User: What surface does this 92-residue minibinder cover on UPF0250 protein BA177_12630, from Gammaproteobacteria?

Target: MSDEKPSLLEFPCEFPIKMMGRDSAEFQTTARRIVEQHAGPVSDEAIRTSPSRNGRFISITITIDAESQAQLDAIYIDLSAHDDVLVAL

Starting binder: NKAEEIELKFLPYLLEMGAKLAGMDDPTLLEKIKSIESAEEVKEEHKKLGHIKFKKLKKEREDGKEEIVKETEELFAEELEEQVKFFVALNQ

Here is the predicted structure of the unmutated complex.
Amino acid sequence: MSDEKPSLLEFPCEFPIKMMGRDSAEFQTTARRIVEQHAGPVSDEAIRTSPSRNGRFISITITIDAESQAQLDAIYIDLSAHDDVLVAL
Amino acid sequence: NKAEEIELKFLPYLLEMGAKLAGMDDPTLLEKIKSIESAEEVKEEHKKLGHIKFKKLKKEREDGKEEIVKETEELFAEELEEQVKFFVALNQ
Repeated sequence: MSDEKPSLLEFPCEFPIKMMGRDSAEFQTTARRIVEQHAGPVSDEAIRTSPSRNGRFISITITIDAESQAQLDAIYIDLSAHDDVLVAL
Repeated sequence: NKAEEIELKFLPYLLEMGAKLAGMDDPTLLEKIKSIESAEEVKEEHKKLGHIKFKKLKKEREDGKEEIVKETEELFAEELEEQVKFFVALNQ
């Protein structure tokens, strides 16, 4: 069968968006704002952070109820366009 | 095993998304991603993608450059593993 097998994402689904940047309050605020622009308000419980070993960088994970592939694409496009977002997974 | 099966379903999707966002949606790279048959190969391609994004930092101060590279690689590897575990948990 073609690429329509259920191994692809089925929406709605919980999707963990991981973003990495320099550890700053401005980066964390920016990352949250970009995600909320497309997914609506997220609770603090949906957000996890993990600093790098020496604290220069931070990973922010925001788990959303993703409604469509287009929603996820829009989030990742905006994340990729922002210079403060070094990596988005 | 079950974890490897989920990794093979999830990781190629993340790799394709990451390649597109990094501006590396070259057909040759995308075809290579589709031919990957093991979780170990997918994880290695994710590391290469992380290194490309890190090049944006090369214009910053050069003192401590090796520490910066190592620090970002460690964080990336940890988060990649956590992404896989999280996706596995969602598909139990």

Reply: It lies across the target's strands and adjoining loops, reaching a helix and the N-terminal segment. This surface mixes hydrophobic patches with charged side chains. All structures and outcomes described here are computed predictions rather than measurements.

User: What happens with Glu74 to Lys and Glu79 to Gln in the binder?

Reply: Both sit in helix 5. Glu74 forms a salt bridge with target Arg53, while Glu79 pairs with target Lys18 and hydrogen-bonds to Ser59. The mutant is predicted to bind worse than the parent, meaning the best design so far. Its placement is uncertain, but losing two acids facing positive charges is a plausible cause.

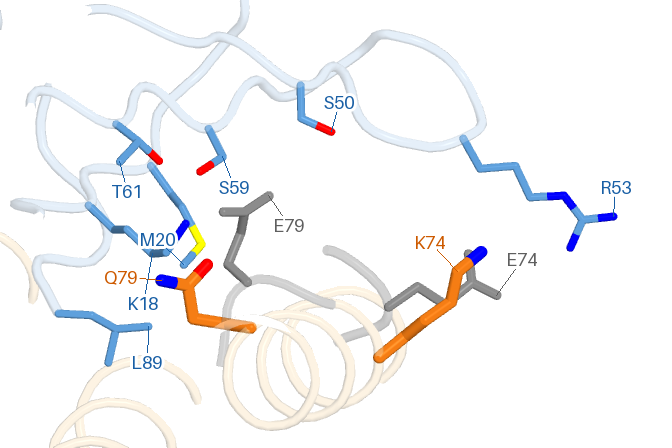
Glu74 to Lys and Glu79 to Gln overlaid on the parent's pose, with old side chains gray, new ones orange, and target residues including Lys18 and Arg53 blue. These views use one predicted model apiece and draw its polar contacts as dashes; the text follows the consensus of the predictions, so the two can differ.

User: And Ile68 to Asp?

Reply: Ile68, in helix 5, rests against target Arg56 and Phe57. The replacement is predicted to be harmless, and the parent stays. Asp still touches target Phe57 and forms salt bridges with Arg22 and Arg56, perhaps offsetting the lost hydrophobic bulk.

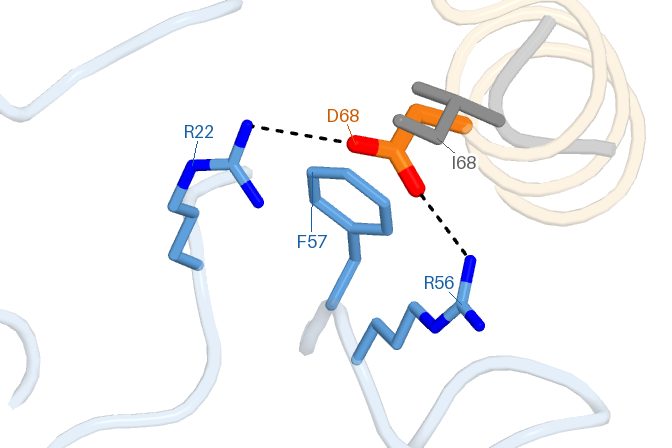
Ile68 to Asp beside target Arg22, Arg56 and Phe57.

User: What about Glu79 to Trp?

Reply: Glu79 lies against target Lys18, Met20 and Ser59. Trp is predicted to destabilize the complex and is not kept. No reliable binding arrangement emerges, though a bulky, neutral ring could not preserve the salt bridge.

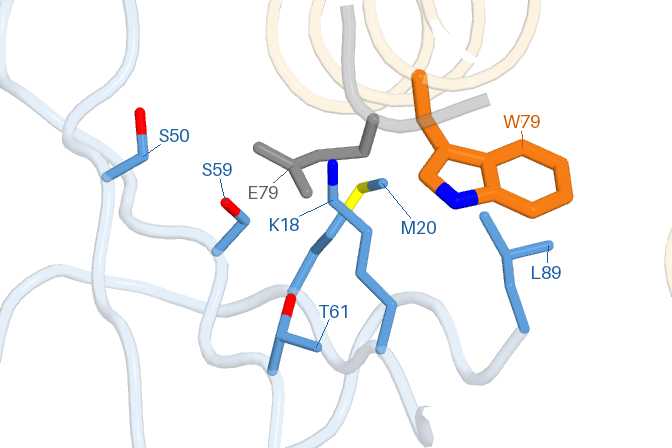
Glu79 to Trp near target Lys18, Met20 and Ser59.

User: How does Pro12 to Gln fare?

Reply: Pro12, in helix 1, has no consistent contact with the target. This mutant is predicted to bind far better and becomes the parent. Gln touches target Leu8, while binder Phe10, Tyr13 and Met17 gain contacts with target Phe15, Leu72 and Asp73, respectively. Proline lacks the backbone hydrogen that helices use for bonding, so removing it may let helix 1 settle against the target.

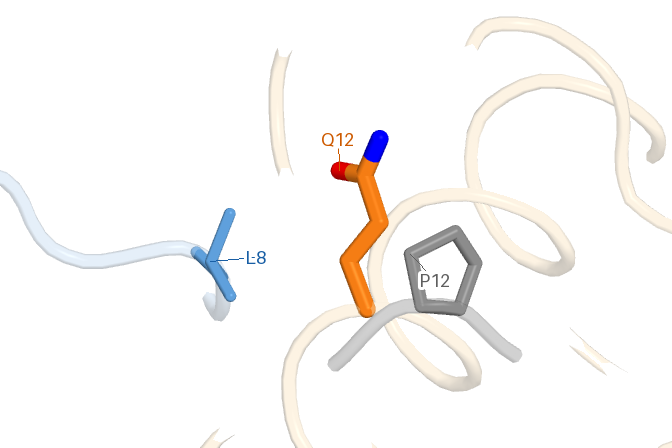
Pro12 to Gln beside target Leu8.

User: What do Thr72 to Leu and Leu75 to Ile do?

Reply: In helix 5, Thr72 touches target Phe57 and Leu86, and Leu75 nestles among target Met20, Ser52, Phe57, Ile58 and Ser59. The pair is predicted to be harmful, so the parent stands. Leu72 retains target Phe57, and Ile75 only the serines. Isoleucine's branching near the backbone may fit poorly, though either replacement could be responsible.

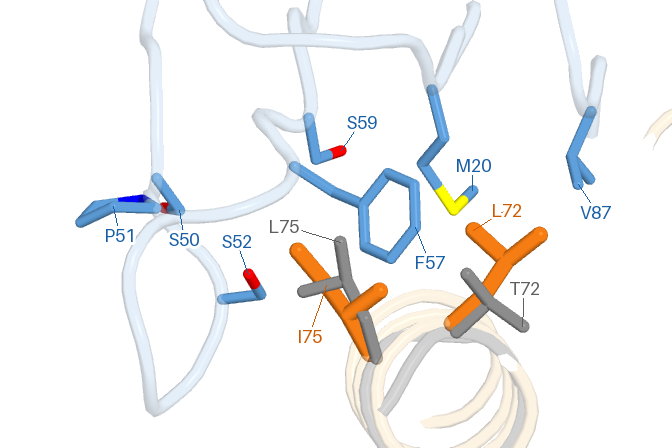
Thr72 to Leu and Leu75 to Ile near target Met20, Ser52 and Phe57.

User: And Leu90 to Ser with Asn91 to Asp?

Reply: Leu90, ending helix 5, leans on target Glu14, and Asn91 just beyond hydrogen-bonds to that residue's backbone. The mutant is predicted to bind far worse and is dropped. Neither new side chain holds a lasting contact, suggesting that this end of the binder loses its anchor.

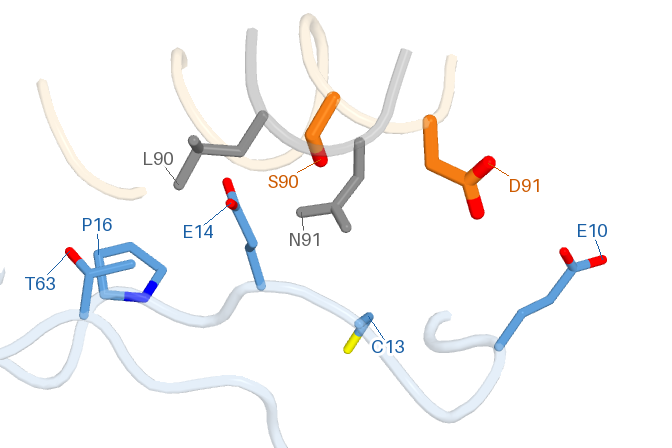
Leu90 to Ser and Asn91 to Asp near target Cys13, Glu14 and Pro16.

User: What about Gln12 to Trp with Leu90 to His?

Reply: Gln12 touches target Leu8, and Leu90 target Glu14. Together the replacements are predicted to stabilize the complex, and both pass into the new parent. Each keeps its partner, while binder Gln83 gains packing against target Pro16, and binder Phe86 against target Glu14 and Thr63. Polar histidine may suit its acidic neighbor, but this pair alone cannot assign the credit.

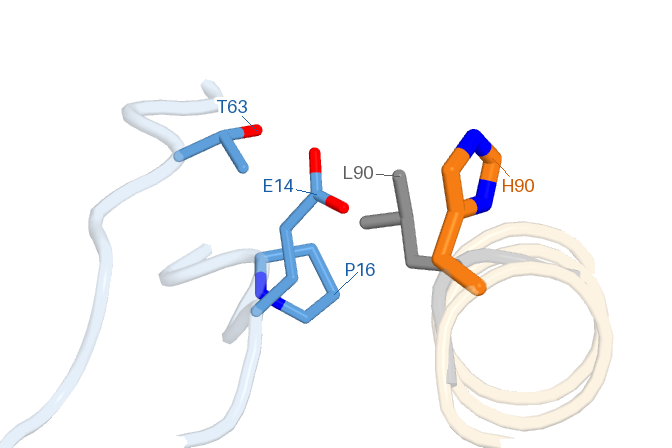
Leu90 to His near target Glu14, Pro16 and Thr63.

User: What does changing His90 to Leu alone show?

Reply: His90 sits against target Glu14. The reversal is predicted to be harmful, so His stays. Leu still reaches that glutamate, but the packing just gained by binder Gln83 and Phe86 disappears. This isolates a contribution from histidine, which may help seat the end of helix 5.

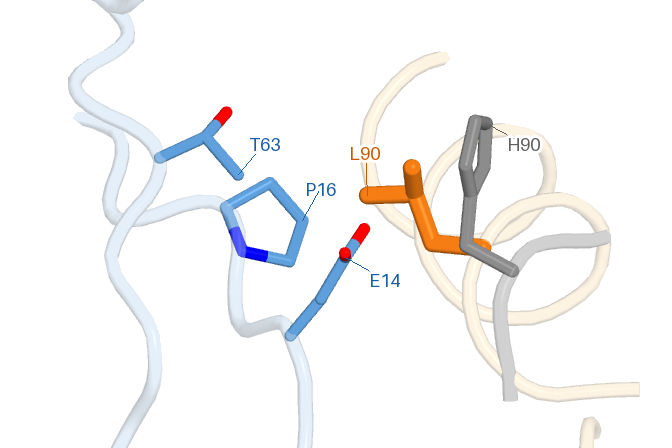
His90 to Leu near target Glu14, Pro16 and Thr63.

User: And Trp12 to Gln with Gly64 to Ile?

Reply: Trp12 contacts target Leu8, whereas Gly64, in a loop, has no regular partner. The mutant is predicted to bind about as well, leaving the parent unchanged. Gln keeps target Leu8, and Ile reaches target Phe57. Trp seems dispensable, unless the two effects cancel.

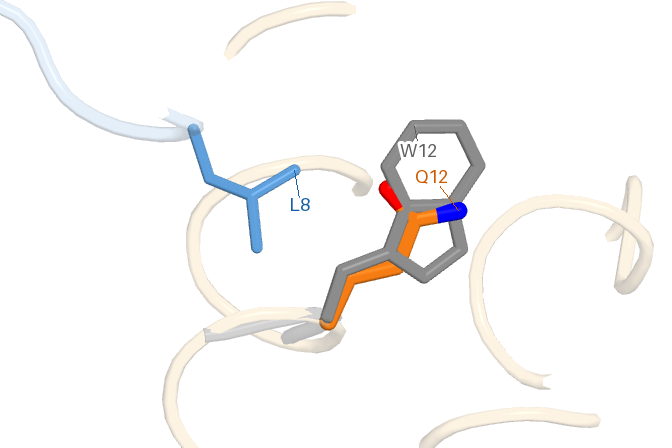
Trp12 to Gln beside target Leu8.

User: How about Tyr13 to Phe and Met17 to Lys?

Reply: From helix 1, Tyr13 contacts target Leu9, Phe15, Gln69, Leu72 and Tyr76 and hydrogen-bonds to Asp73. Met17 lies on target Asp73 and Tyr76. These replacements are predicted to destabilize the complex, and neither is kept. Phe loses target Leu72, Tyr76 and the hydrogen bond, while Lys retains only Tyr76. Both the missing hydroxyl and the reduced packing may matter.

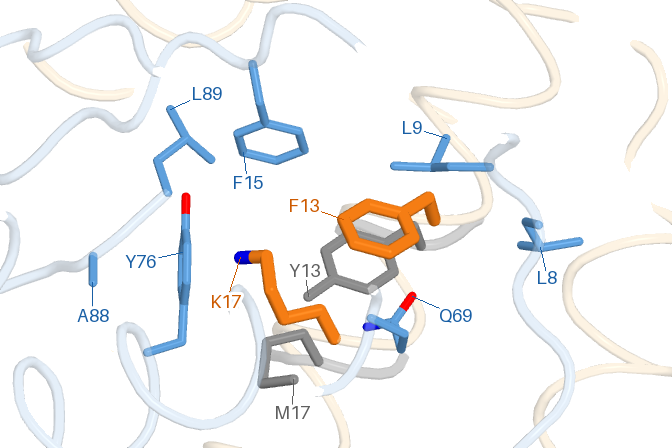
Tyr13 to Phe and Met17 to Lys near target Phe15, Gln69 and Tyr76.

User: What happens with Glu16 to Gln and Leu80 to Pro?

Reply: Glu16, in helix 1, only grazes target Leu8, as Leu80, in helix 5, does target Leu89. Predicted binding is far worse, so the parent remains. The mutant cannot be placed reliably, and such marginal contacts explain little. Proline may disrupt helix 5, although its effect is not isolated.

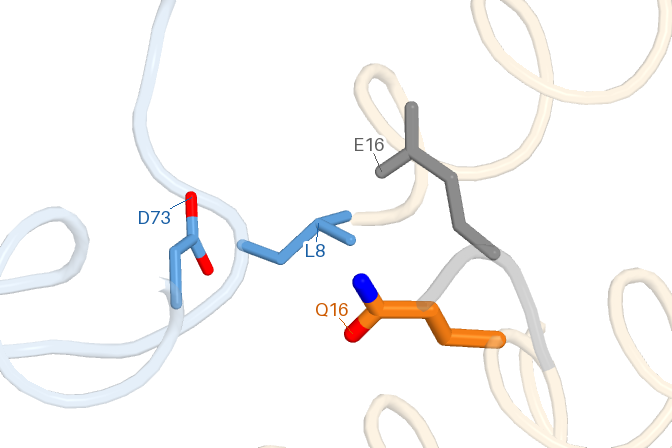
Glu16 to Gln overlaid on the parent's pose, near target Leu8 and Asp73.

User: And Trp12 to Ile with Met17 to Phe?

Reply: Trp12 meets target Leu8, and Met17 target Asp73 and Tyr76. The combination is predicted to be very harmful and is set aside. Those contacts persist, and Phe adds target Leu72, but binder Tyr13 loses that leucine and moves its hydrogen bond from target Asp73 to Gln69. The rigid ring may displace Tyr13, though Ile could also contribute.

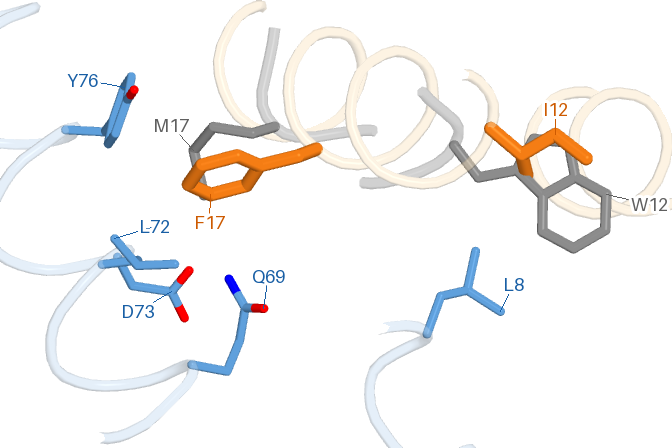
Trp12 to Ile and Met17 to Phe near target Leu8, Leu72, Asp73 and Tyr76.

User: What does Gly18 to Gln do?

Reply: Gly18, in helix 1, makes no persistent target contact. The replacement is predicted to be harmless, but is not carried forward. Gln hydrogen-bonds to the backbone of target Ala88, while binder Leu75 loses target Ser59, possibly an even trade.

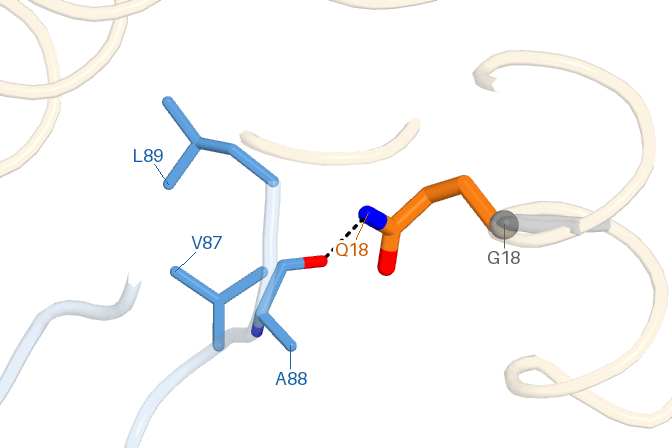
Gly18 to Gln near target Val87, Ala88 and Leu89.

User: How do Lys53 to Trp and Thr72 to Trp fare?

Reply: Lys53, in helix 3, touches target Val87 and hydrogen-bonds to the backbone of Ala88. Thr72 touches target Phe57. The pair is predicted to destabilize the complex greatly, so the parent stays. Both rings reach target Leu86 and Val87, but the lysine's hydrogen bond goes, binder Phe54 loses target Met20, and binder Tyr13 and Met17 lose target Asp73. The added bulk probably pushes other parts of the interface out of place.

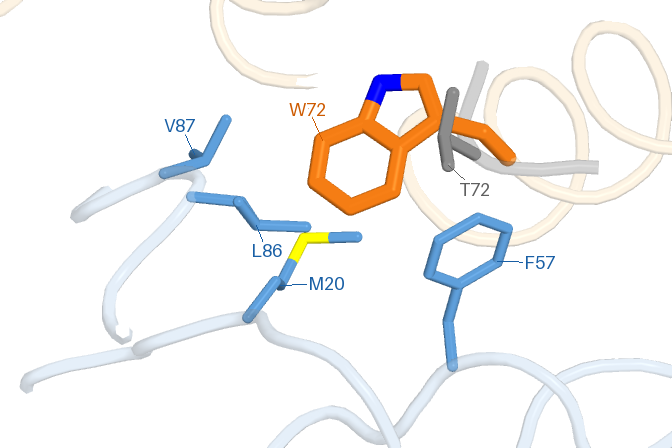
Thr72 to Trp among target Met20, Phe57, Leu86 and Val87.

User: What about Glu71 to Leu with Gln83 to Asp?

Reply: Both are in helix 5. Glu71 grips a target loop, hydrogen-bonding to Ser52 and the backbone of Asn54, Gly55 and Arg56, with a salt bridge to Arg56. Gln83 bonds to the backbone of target Pro16. This mutant is predicted to bind far worse and is discarded. Leu touches only target Phe57, and Asp trades the backbone bond for salt bridges with target Lys18 and Arg48. These apparently cannot repay the lost hydrogen bonds.

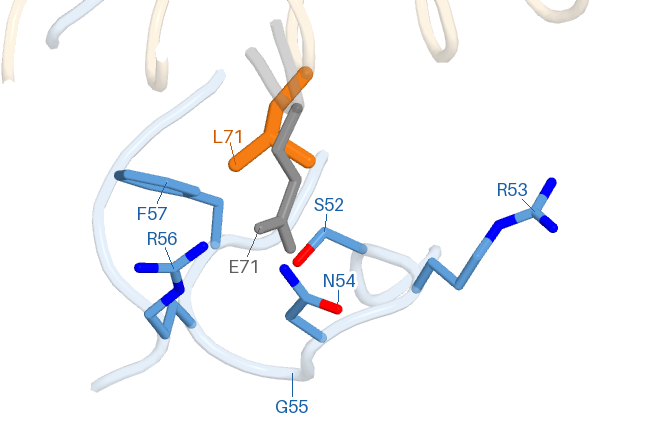
Glu71 to Leu beside target Ser52 through Phe57.

User: And Lys56 to Arg with Glu71 to Trp?

Reply: Lys56, in a loop, hydrogen-bonds to the backbone of target Ser80, His82 and Val85, while Glu71 holds the target loop around Gly55. The replacements are predicted to be harmful and are not adopted. Arg merely brushes target Asp83 and Leu86, and Trp rests on target Ser52 and Phe57. Losing either hydrogen-bond network could explain the result.

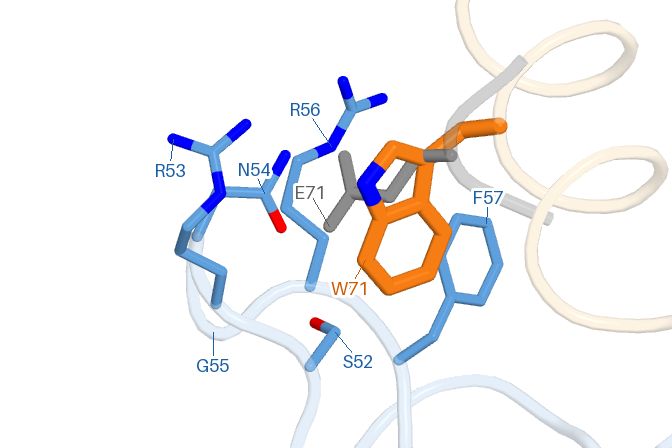
Glu71 to Trp beside target Ser52 through Phe57.

User: Which design comes out best overall?

Reply: The one that differs from the start by Pro12 to Trp and Leu90 to His, and it is predicted to bind far better.

Final binder: NKAEEIELKFLWYLLEMGAKLAGMDDPTLLEKIKSIESAEEVKEEHKKLGHIKFKKLKKEREDGKEEIVKETEELFAEELEEQVKFFVAHNQ

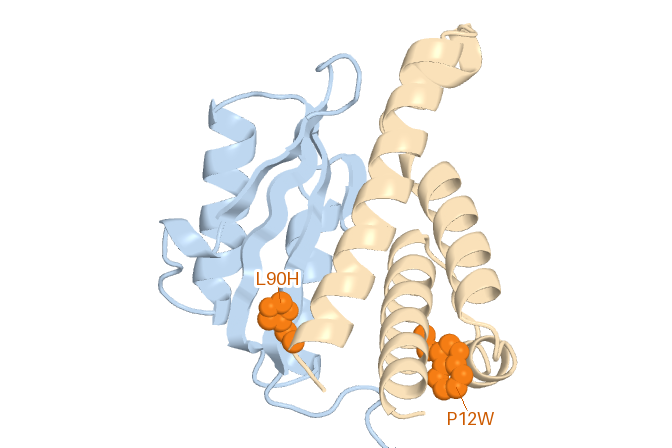
The whole final complex, with the target pale blue, the binder pale orange and side chains differing from the start as orange spheres.

User: What does this target want from a binder?

Reply: The predictions favor snug hydrophobic packing framed by well-placed polar groups. In binder helix 5, Leu75 and Phe76 cover target Met20, while Phe86 and Phe87 cover target Pro16. Glutamates at binder positions 71, 74 and 79 meet positive charges, and Lys53, Lys56, Glu71, Gln83 and Asn91 bond to the target's backbone. His is favored over Leu at binder position 90. In helix 1, the predictions favor Gln or Trp at 12, Tyr at 13 and flexible Met at 17.

They disfavor proline within these helices, extra bulk at 17, 53 and 72, and trading hydrogen-bond networks for hydrophobic contact. Many of these preferences rest on paired replacements, so the clearest are those isolated at binder positions 12, 79 and 90.